Scientist: The target is a DUF995 domain-containing protein from Paracoccaceae, possibly a single domain of it: MKRRYLTMILVLPGHALAEKQLSPGEFEELVSGKTLYFEQNGSPYGAERYRYGRQSTWQYTDGSCVEGQWYAIEDTICFIYENSPFSPQCWIFTNRDGDYFARTVGTQEGAASELIVSREDNEPLDCPGPDLGV

The starting nanobody, numbered sequentially along the chain, is: QVQLQESGGGVVGPGGSLRLACAFSGRTSGILVVAWFRQTPGEERDFVAAITRAFGITSYGDFVEGRFTITRDNAKNTVNLQMNFLKPEDTADYYCAASVVESGGPRYDYWGQGTQVTVSS

A model of the two together, with the target as the first chain:
């Protein structure tokens, strides 16, 4: 004799790891006060320095930087950058076996465009010039 | 998934004022940017103003010249366009539009039906 009360277990479609996507709180813990370095397909993609007040700085692979801010919509993390404030970039951050990944909304897990956080530190970015804050 | 409805259009004399409102309903939590456009028959749409849902960052078309102000009320799910010092050239259908999390950039996937503004002498 057994009962099945497993019907109340929310299993998200497609996988056993229903809680792989980071909540906004988990994301904030991951990034707070840190610099995260991203790779795409094993090549450097860019880096993001996270500062207090959900401020951030993005560094492109050519070394140039842009100021940004982030916020959450449900579990999605959106970034507004000063050079394109009316085109917010929204990302899904996930954890797979202790590795962190990011993909844009509307892309599939494991797609070629998916980013991996290849390393992190607490160092500021080495951005060119004193105009980083513009 | 998001519906937009404009209101506040009408007829006004030159130098007058109108306040347009854009109300959103449906899945409003995903809205990133709300913008106003205007169009006269036979012409391309002109950008009027935009505001981000987060942080309230604004931009205006050059022809606005400080006469219009876009504001948001996230609690009421509305965006407003205060239009002052109206000119005959401002006569047009005014549309609000929204980009959402799924839009993927500077793209407005949802549009209202428009509200007519007529500035007559």
């Amino acid at each position: 004799m057994k009962r099945r009360y497993l019907t109340m277990i929310l299993v998200l479609p497609g996988h056993a790891l229903a809680e792989k996507q980071l909540s906004p709180g988990e994301f904030e813990e991951l990034v707070s006060g840190k610099t995260l370095y991203f790779e795409q397909n094993g090549s450097p993609y860019g880096a993001e320095r996270y500062r207090y007040g959900r401020q951030s700085t993005w560094q492109y692979t050519d070394g140039s930087c842009v100021e940004g801010q982030w916020y959450a919509i449900e579990d999605t993390i959106c970034f507004i950058y000063e050079n394109s404030p009316f085109s917010p970039q929204c990302w899904i951050f996930t954890n797979r076996d202790g590795d962190y990944f990011a993909r844009t909304v509307g892309t599939q897990e494991g797609a070629a465009s998916e980013l991996i956080v290849s390393r992190e530190d607490n160092e500021p970015l080495d951005c060119p010039g004193p105009d980083l804050g513009v | 998934q998001v519906q937009l409805q404009e209101s506040g259009g009408g007829v006004v004399g030159p130098g007058g004022s109108l306040r347009l409102a854009c109300a959103f309903s449906g899945r409003t939590s995903g809205i990133l940017v709300v913008a106003w456009f205007r169009q006269t028959p036979g012409e391309e749409r002109d950008f009027v103003a935009a505001i981000t849902r987060a942080f309230g960052i604004t931009s205006y078309g050059d022809f606005v010249e400080g006469r219009f102000t876009i504001t948001r009320d996230n609690a009421k799910n509305t965006v407003n366009l205060q239009m002052n010092f109206l000119k005959p050239e401002d006569t047009a259908d005014y549309y609000c539009a929204a980009s959402v999390v799924e839009s993927g950039g500077p793209r407005y996937d949802y549009w209202g039906q428009g509200t007519q503004v007529t500035v007559s002498s």

Colleague: Every structure and outcome here is a computer prediction, and no binding has been measured.

Scientist: What does L32F/S59Y do to the nanobody?

Colleague: The predicted effect is strongly negative. In the starting design, L32 in CDR1 rests against the target's P88 and C90, and S59 in CDR2 against its F86. The variant cannot be placed reliably on the target. The aromatic rings may be too bulky, but neither mutation can be blamed separately.

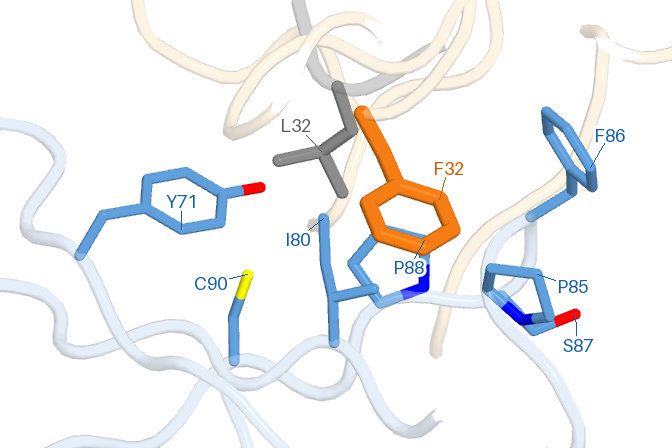
L32F is laid onto the earlier design's pose, with the old side chain gray, the new one orange and target residues, including P88 and C90, blue. In every panel, a dashed line is a polar contact in that particular model; the text goes by what most predictions agree on, which may be fewer bonds.

Scientist: What about T52E, in CDR2?

Colleague: It has a large negative predicted effect. The binder's T52 lies against target I80 and F86, and with glutamate there is no dependable pose. Burying a charge between those hydrophobic side chains is probably costly.

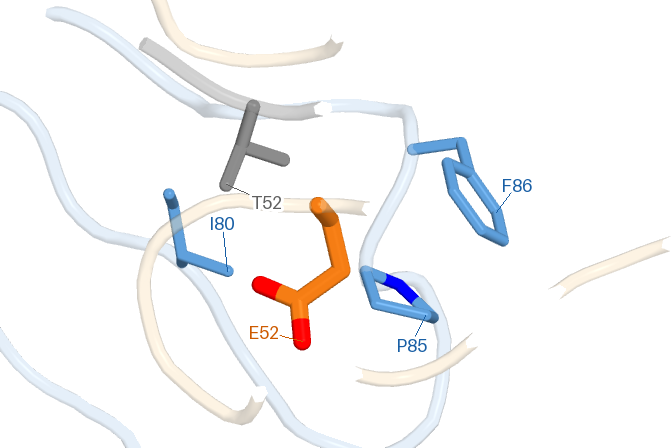
T52E is shown with target residues I80, P85 and F86.

Scientist: And G105V, in CDR3?

Colleague: The prediction is negative. The binder's G105 only grazes target S87, and the valine variant's position is uncertain. So light a contact explains little, though the loop may need glycine's flexibility or small size.

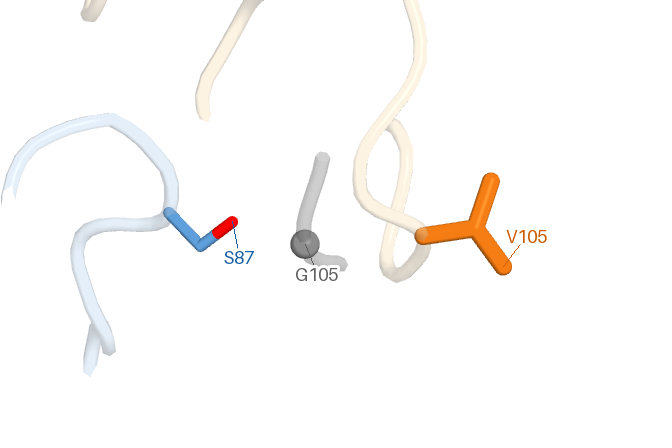
G105V appears beside target residue S87.

Scientist: How does L32Y/I57A fare?

Colleague: Its predicted effect is negative. Before the change, the binder's L32 meets target P88 and C90, and its I57 in CDR2 covers target P85. Afterward, no trustworthy arrangement emerges. Tyrosine might crowd its site, or alanine might leave the proline uncovered, and this pair cannot distinguish the two.

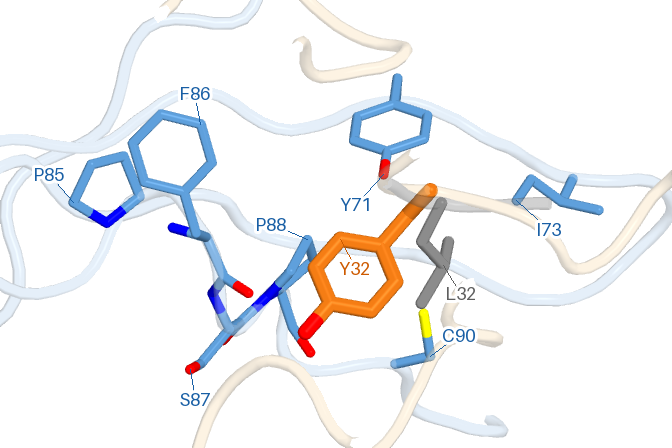
L32Y is overlaid on the earlier design's pose, among target residues including P88 and C90.

Scientist: What happens with F55S, in CDR2?

Colleague: The effect is predicted to be strongly negative. The binder's F55 sets its ring against target Q69, Y71 and I80, whereas the serine variant finds no convincing placement. A small polar side chain presumably cannot replace that broad hydrophobic surface.

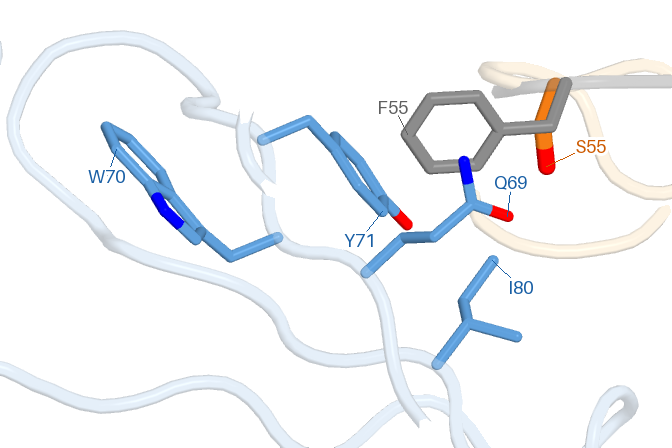
F55S is laid onto the earlier design's pose, with target Q69, W70, Y71 and I80.

Scientist: And S29Q, in CDR1?

Colleague: The predicted effect is neutral, so the starting sequence remains the working design. The binder's S29 brushes target I73 and E74, and glutamine brushes only I73. Neither side chain seems to contribute much.

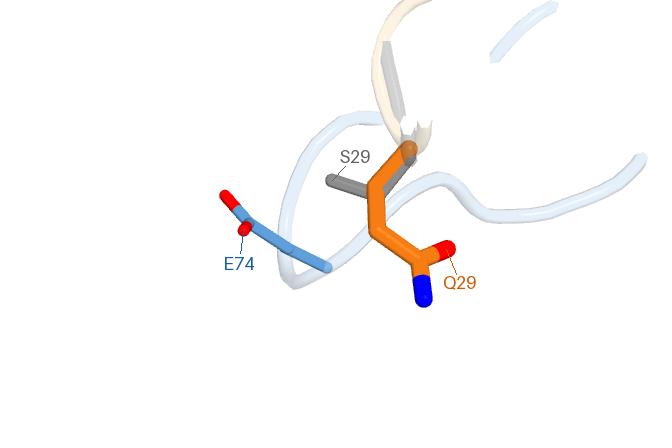
S29Q is drawn with target residue E74.

Scientist: What does G30H do, one position along?

Colleague: Its predicted effect is positive, and it joins the working design. The binder's G30 hardly reaches target I73, while histidine sits against I73 and E74 and forms a hydrogen bond to E74. The binder's R27 also gains a salt bridge to that glutamate. Histidine probably suits this spot because it offers a flat face to the hydrophobic residue and a hydrogen bond donor to the acidic one.

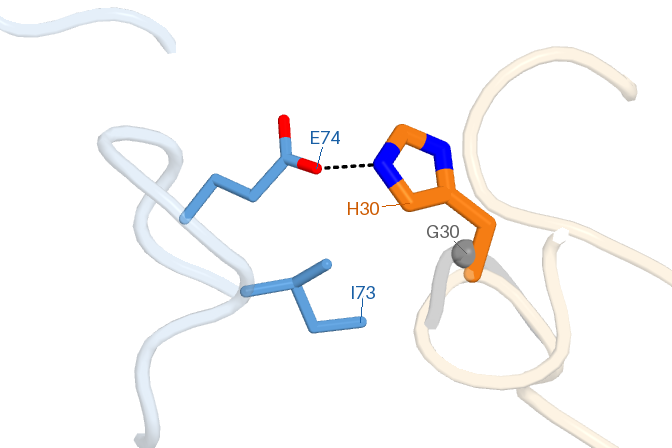
G30H appears with target residues I73 and E74.

Scientist: With H30 in place, what about L32V?

Colleague: That comes out negative in the prediction. Valine keeps leucine's contact with target P88 but loses the one with C90, plausibly because it is shorter.

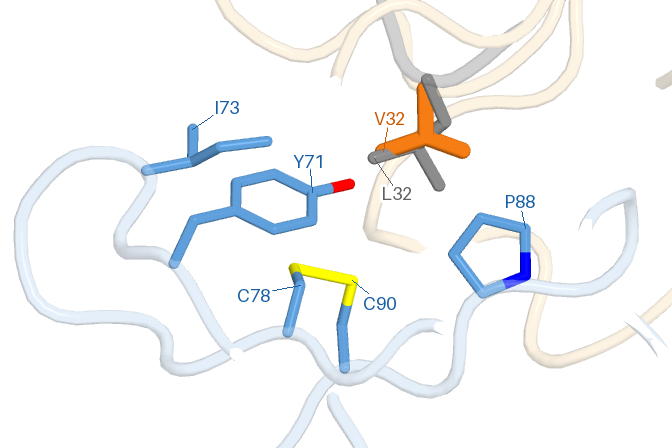
L32V is shown among target Y71, I73, C78, P88 and C90.

Scientist: And L32I?

Colleague: The predicted effect is again negative. Isoleucine also holds on to target P88 and gives up C90. Since it is the same size as leucine, shape seems to matter: valine and isoleucine both branch next to the backbone, while leucine carries its branch farther out, where it may better reach C90.

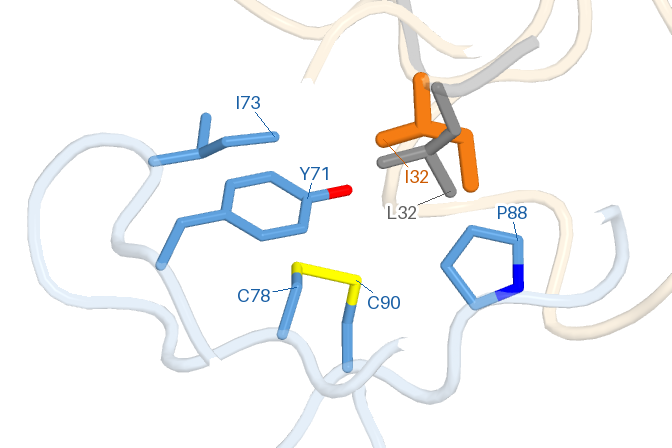
L32I is drawn with target Y71, I73, C78, P88 and C90.

Scientist: What comes of T58G/S59G, in CDR2?

Colleague: A large negative effect is predicted. In the working design, T58 skims target F86 and S59 rests against it, but the variant has no reliable pose. Adjacent glycines may loosen this stretch of backbone, though the pair does not isolate either mutation.

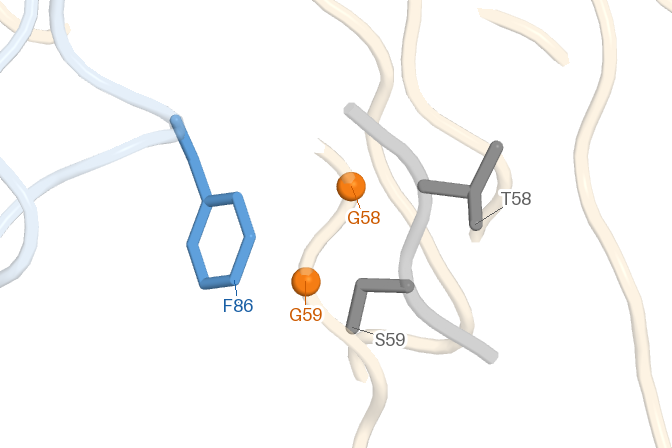
T58G/S59G is shown beside target residue F86.

Scientist: How about F55L?

Colleague: The predicted effect is negative. Leucine still meets target Q69 and I80 but loses phenylalanine's contact with Y71. Hydrophobicity alone appears insufficient, and the ring's reach and flat shape probably help it engage the tyrosine.

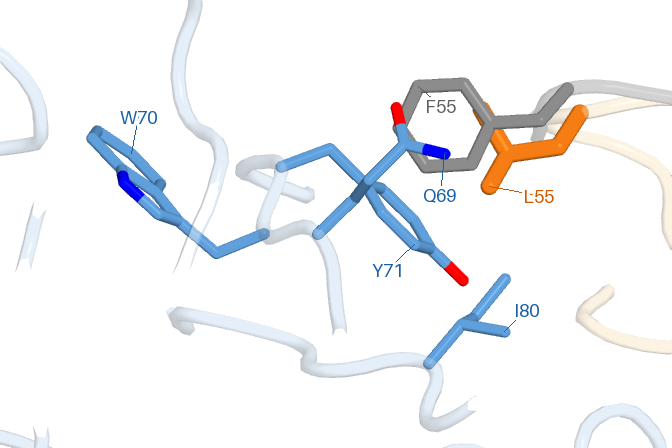
F55L appears with target Q69, W70, Y71 and I80.

Scientist: And L32M/V33T, in CDR1?

Colleague: That variant is strongly negative in the prediction. The binder's L32 normally touches target P88 and C90, and its V33 touches target F86 and P88. With both replaced, the placement becomes uncertain. Methionine is more flexible than leucine, and threonine brings a hydroxyl to a nonpolar patch, so either or both could be responsible.

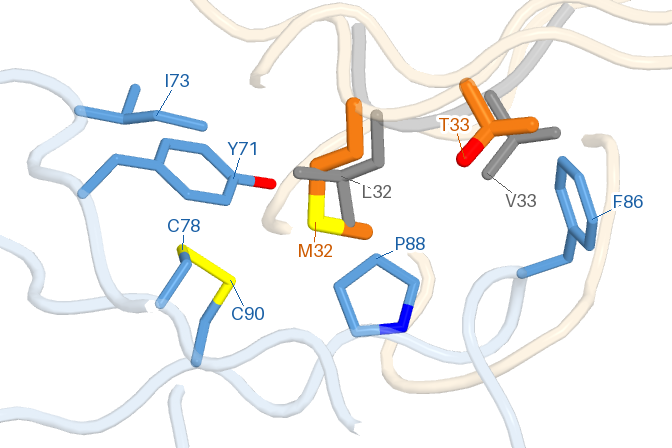
L32M/V33T is drawn among target residues including F86, P88 and C90.

Scientist: What does S59G/G104S do?

Colleague: The predicted effect is strongly positive, and both mutations enter the working design. The binder's G59 only grazes target F86, where serine made fuller contact, and position 104 in CDR3 has no consistent target contact before or after. The contacts do not explain the gain, and neither mutation can take the credit alone. S59G also appears in the unfavorable T58G/S59G, so the accompanying change matters greatly.

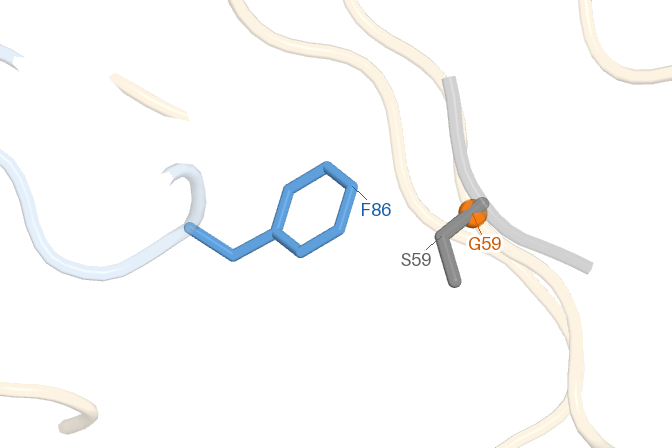
S59G is shown next to target residue F86.

Scientist: From there, what about R53M/E102S?

Colleague: The prediction is positive, and the working design takes on both. Position 53 in CDR2 makes no lasting target contact as arginine or methionine, and position 102 in CDR3 lightly touches target V105 as glutamate or serine. Two charged side chains are gone, but the contacts reveal neither why that helps nor which mutation matters.

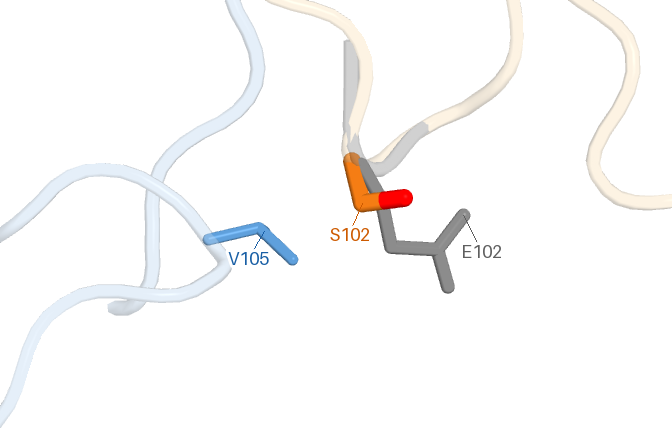
E102S appears beside target residue V105.

Scientist: And F55L/G59A?

Colleague: Its predicted effect is negative, so neither mutation is kept. Alanine restores closer contact with target F86, but leucine again loses target Y71, and the binder's T52 comes away from target I80. F55L is unfavorable alone in the earlier design, making it a likely contributor, while alanine's own effect is unresolved.

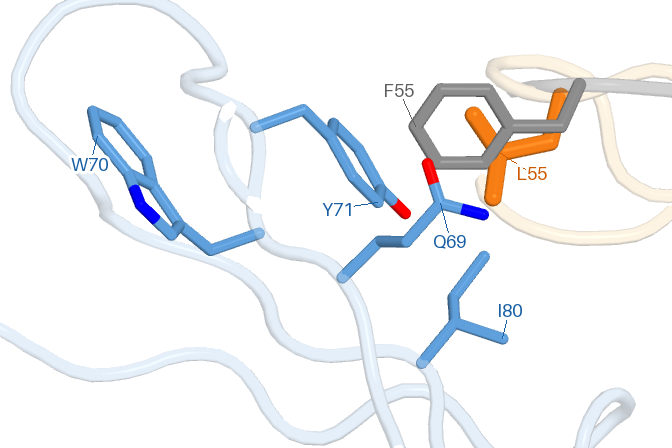
F55L is shown among target Q69, W70, Y71 and I80.

Scientist: Which design is best overall?

Colleague: The one carrying G30H/R53M/S59G/E102S/G104S, which has a confidently modelled interface and a strongly positive predicted effect relative to the start: QVQLQESGGGVVGPGGSLRLACAFSGRTSHILVVAWFRQTPGEERDFVAAITMAFGITGYGDFVEGRFTITRDNAKNTVNLQMNFLKPEDTADYYCAASVVSSSGPRYDYWGQGTQVTVSS

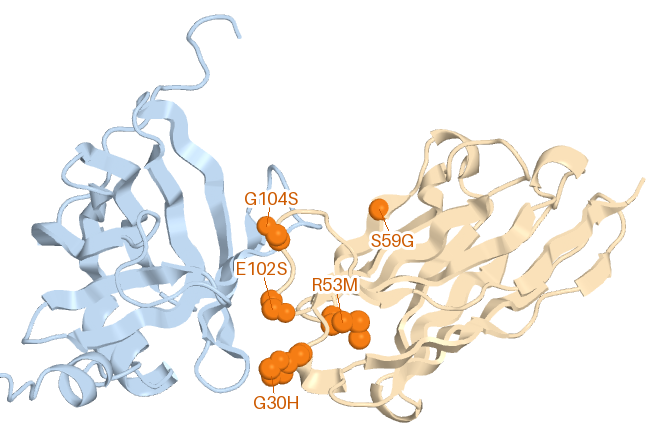
The whole final complex shows the target in pale blue and the binder in pale orange, with side chains that differ from the start as orange spheres.

Scientist: So what does this target want from a binder?

Colleague: The predictions favor closely fitted, mostly nonpolar contacts over the target's strand residues Y71, I73, I80 and C90 and its loop residues P85, F86 and P88. On the binder, that means an aromatic ring at 55, leucine's shape at 32 and a small uncharged residue such as threonine at 52. The binder's V33, A50, A54, I57 and V101 complete that surface, although none is varied alone. At the target's acidic E74, the favored partners are the binder's H30 for a hydrogen bond and R27 for a salt bridge.

They also favor keeping the binder's G105, along with S59G/G104S and R53M/E102S as pairs. They disfavor glutamate at 52, serine or leucine at 55, branching next to the backbone at 32, and glycines at both 58 and 59. Aromatic residues at 32 look risky too, though that evidence comes only from paired mutations.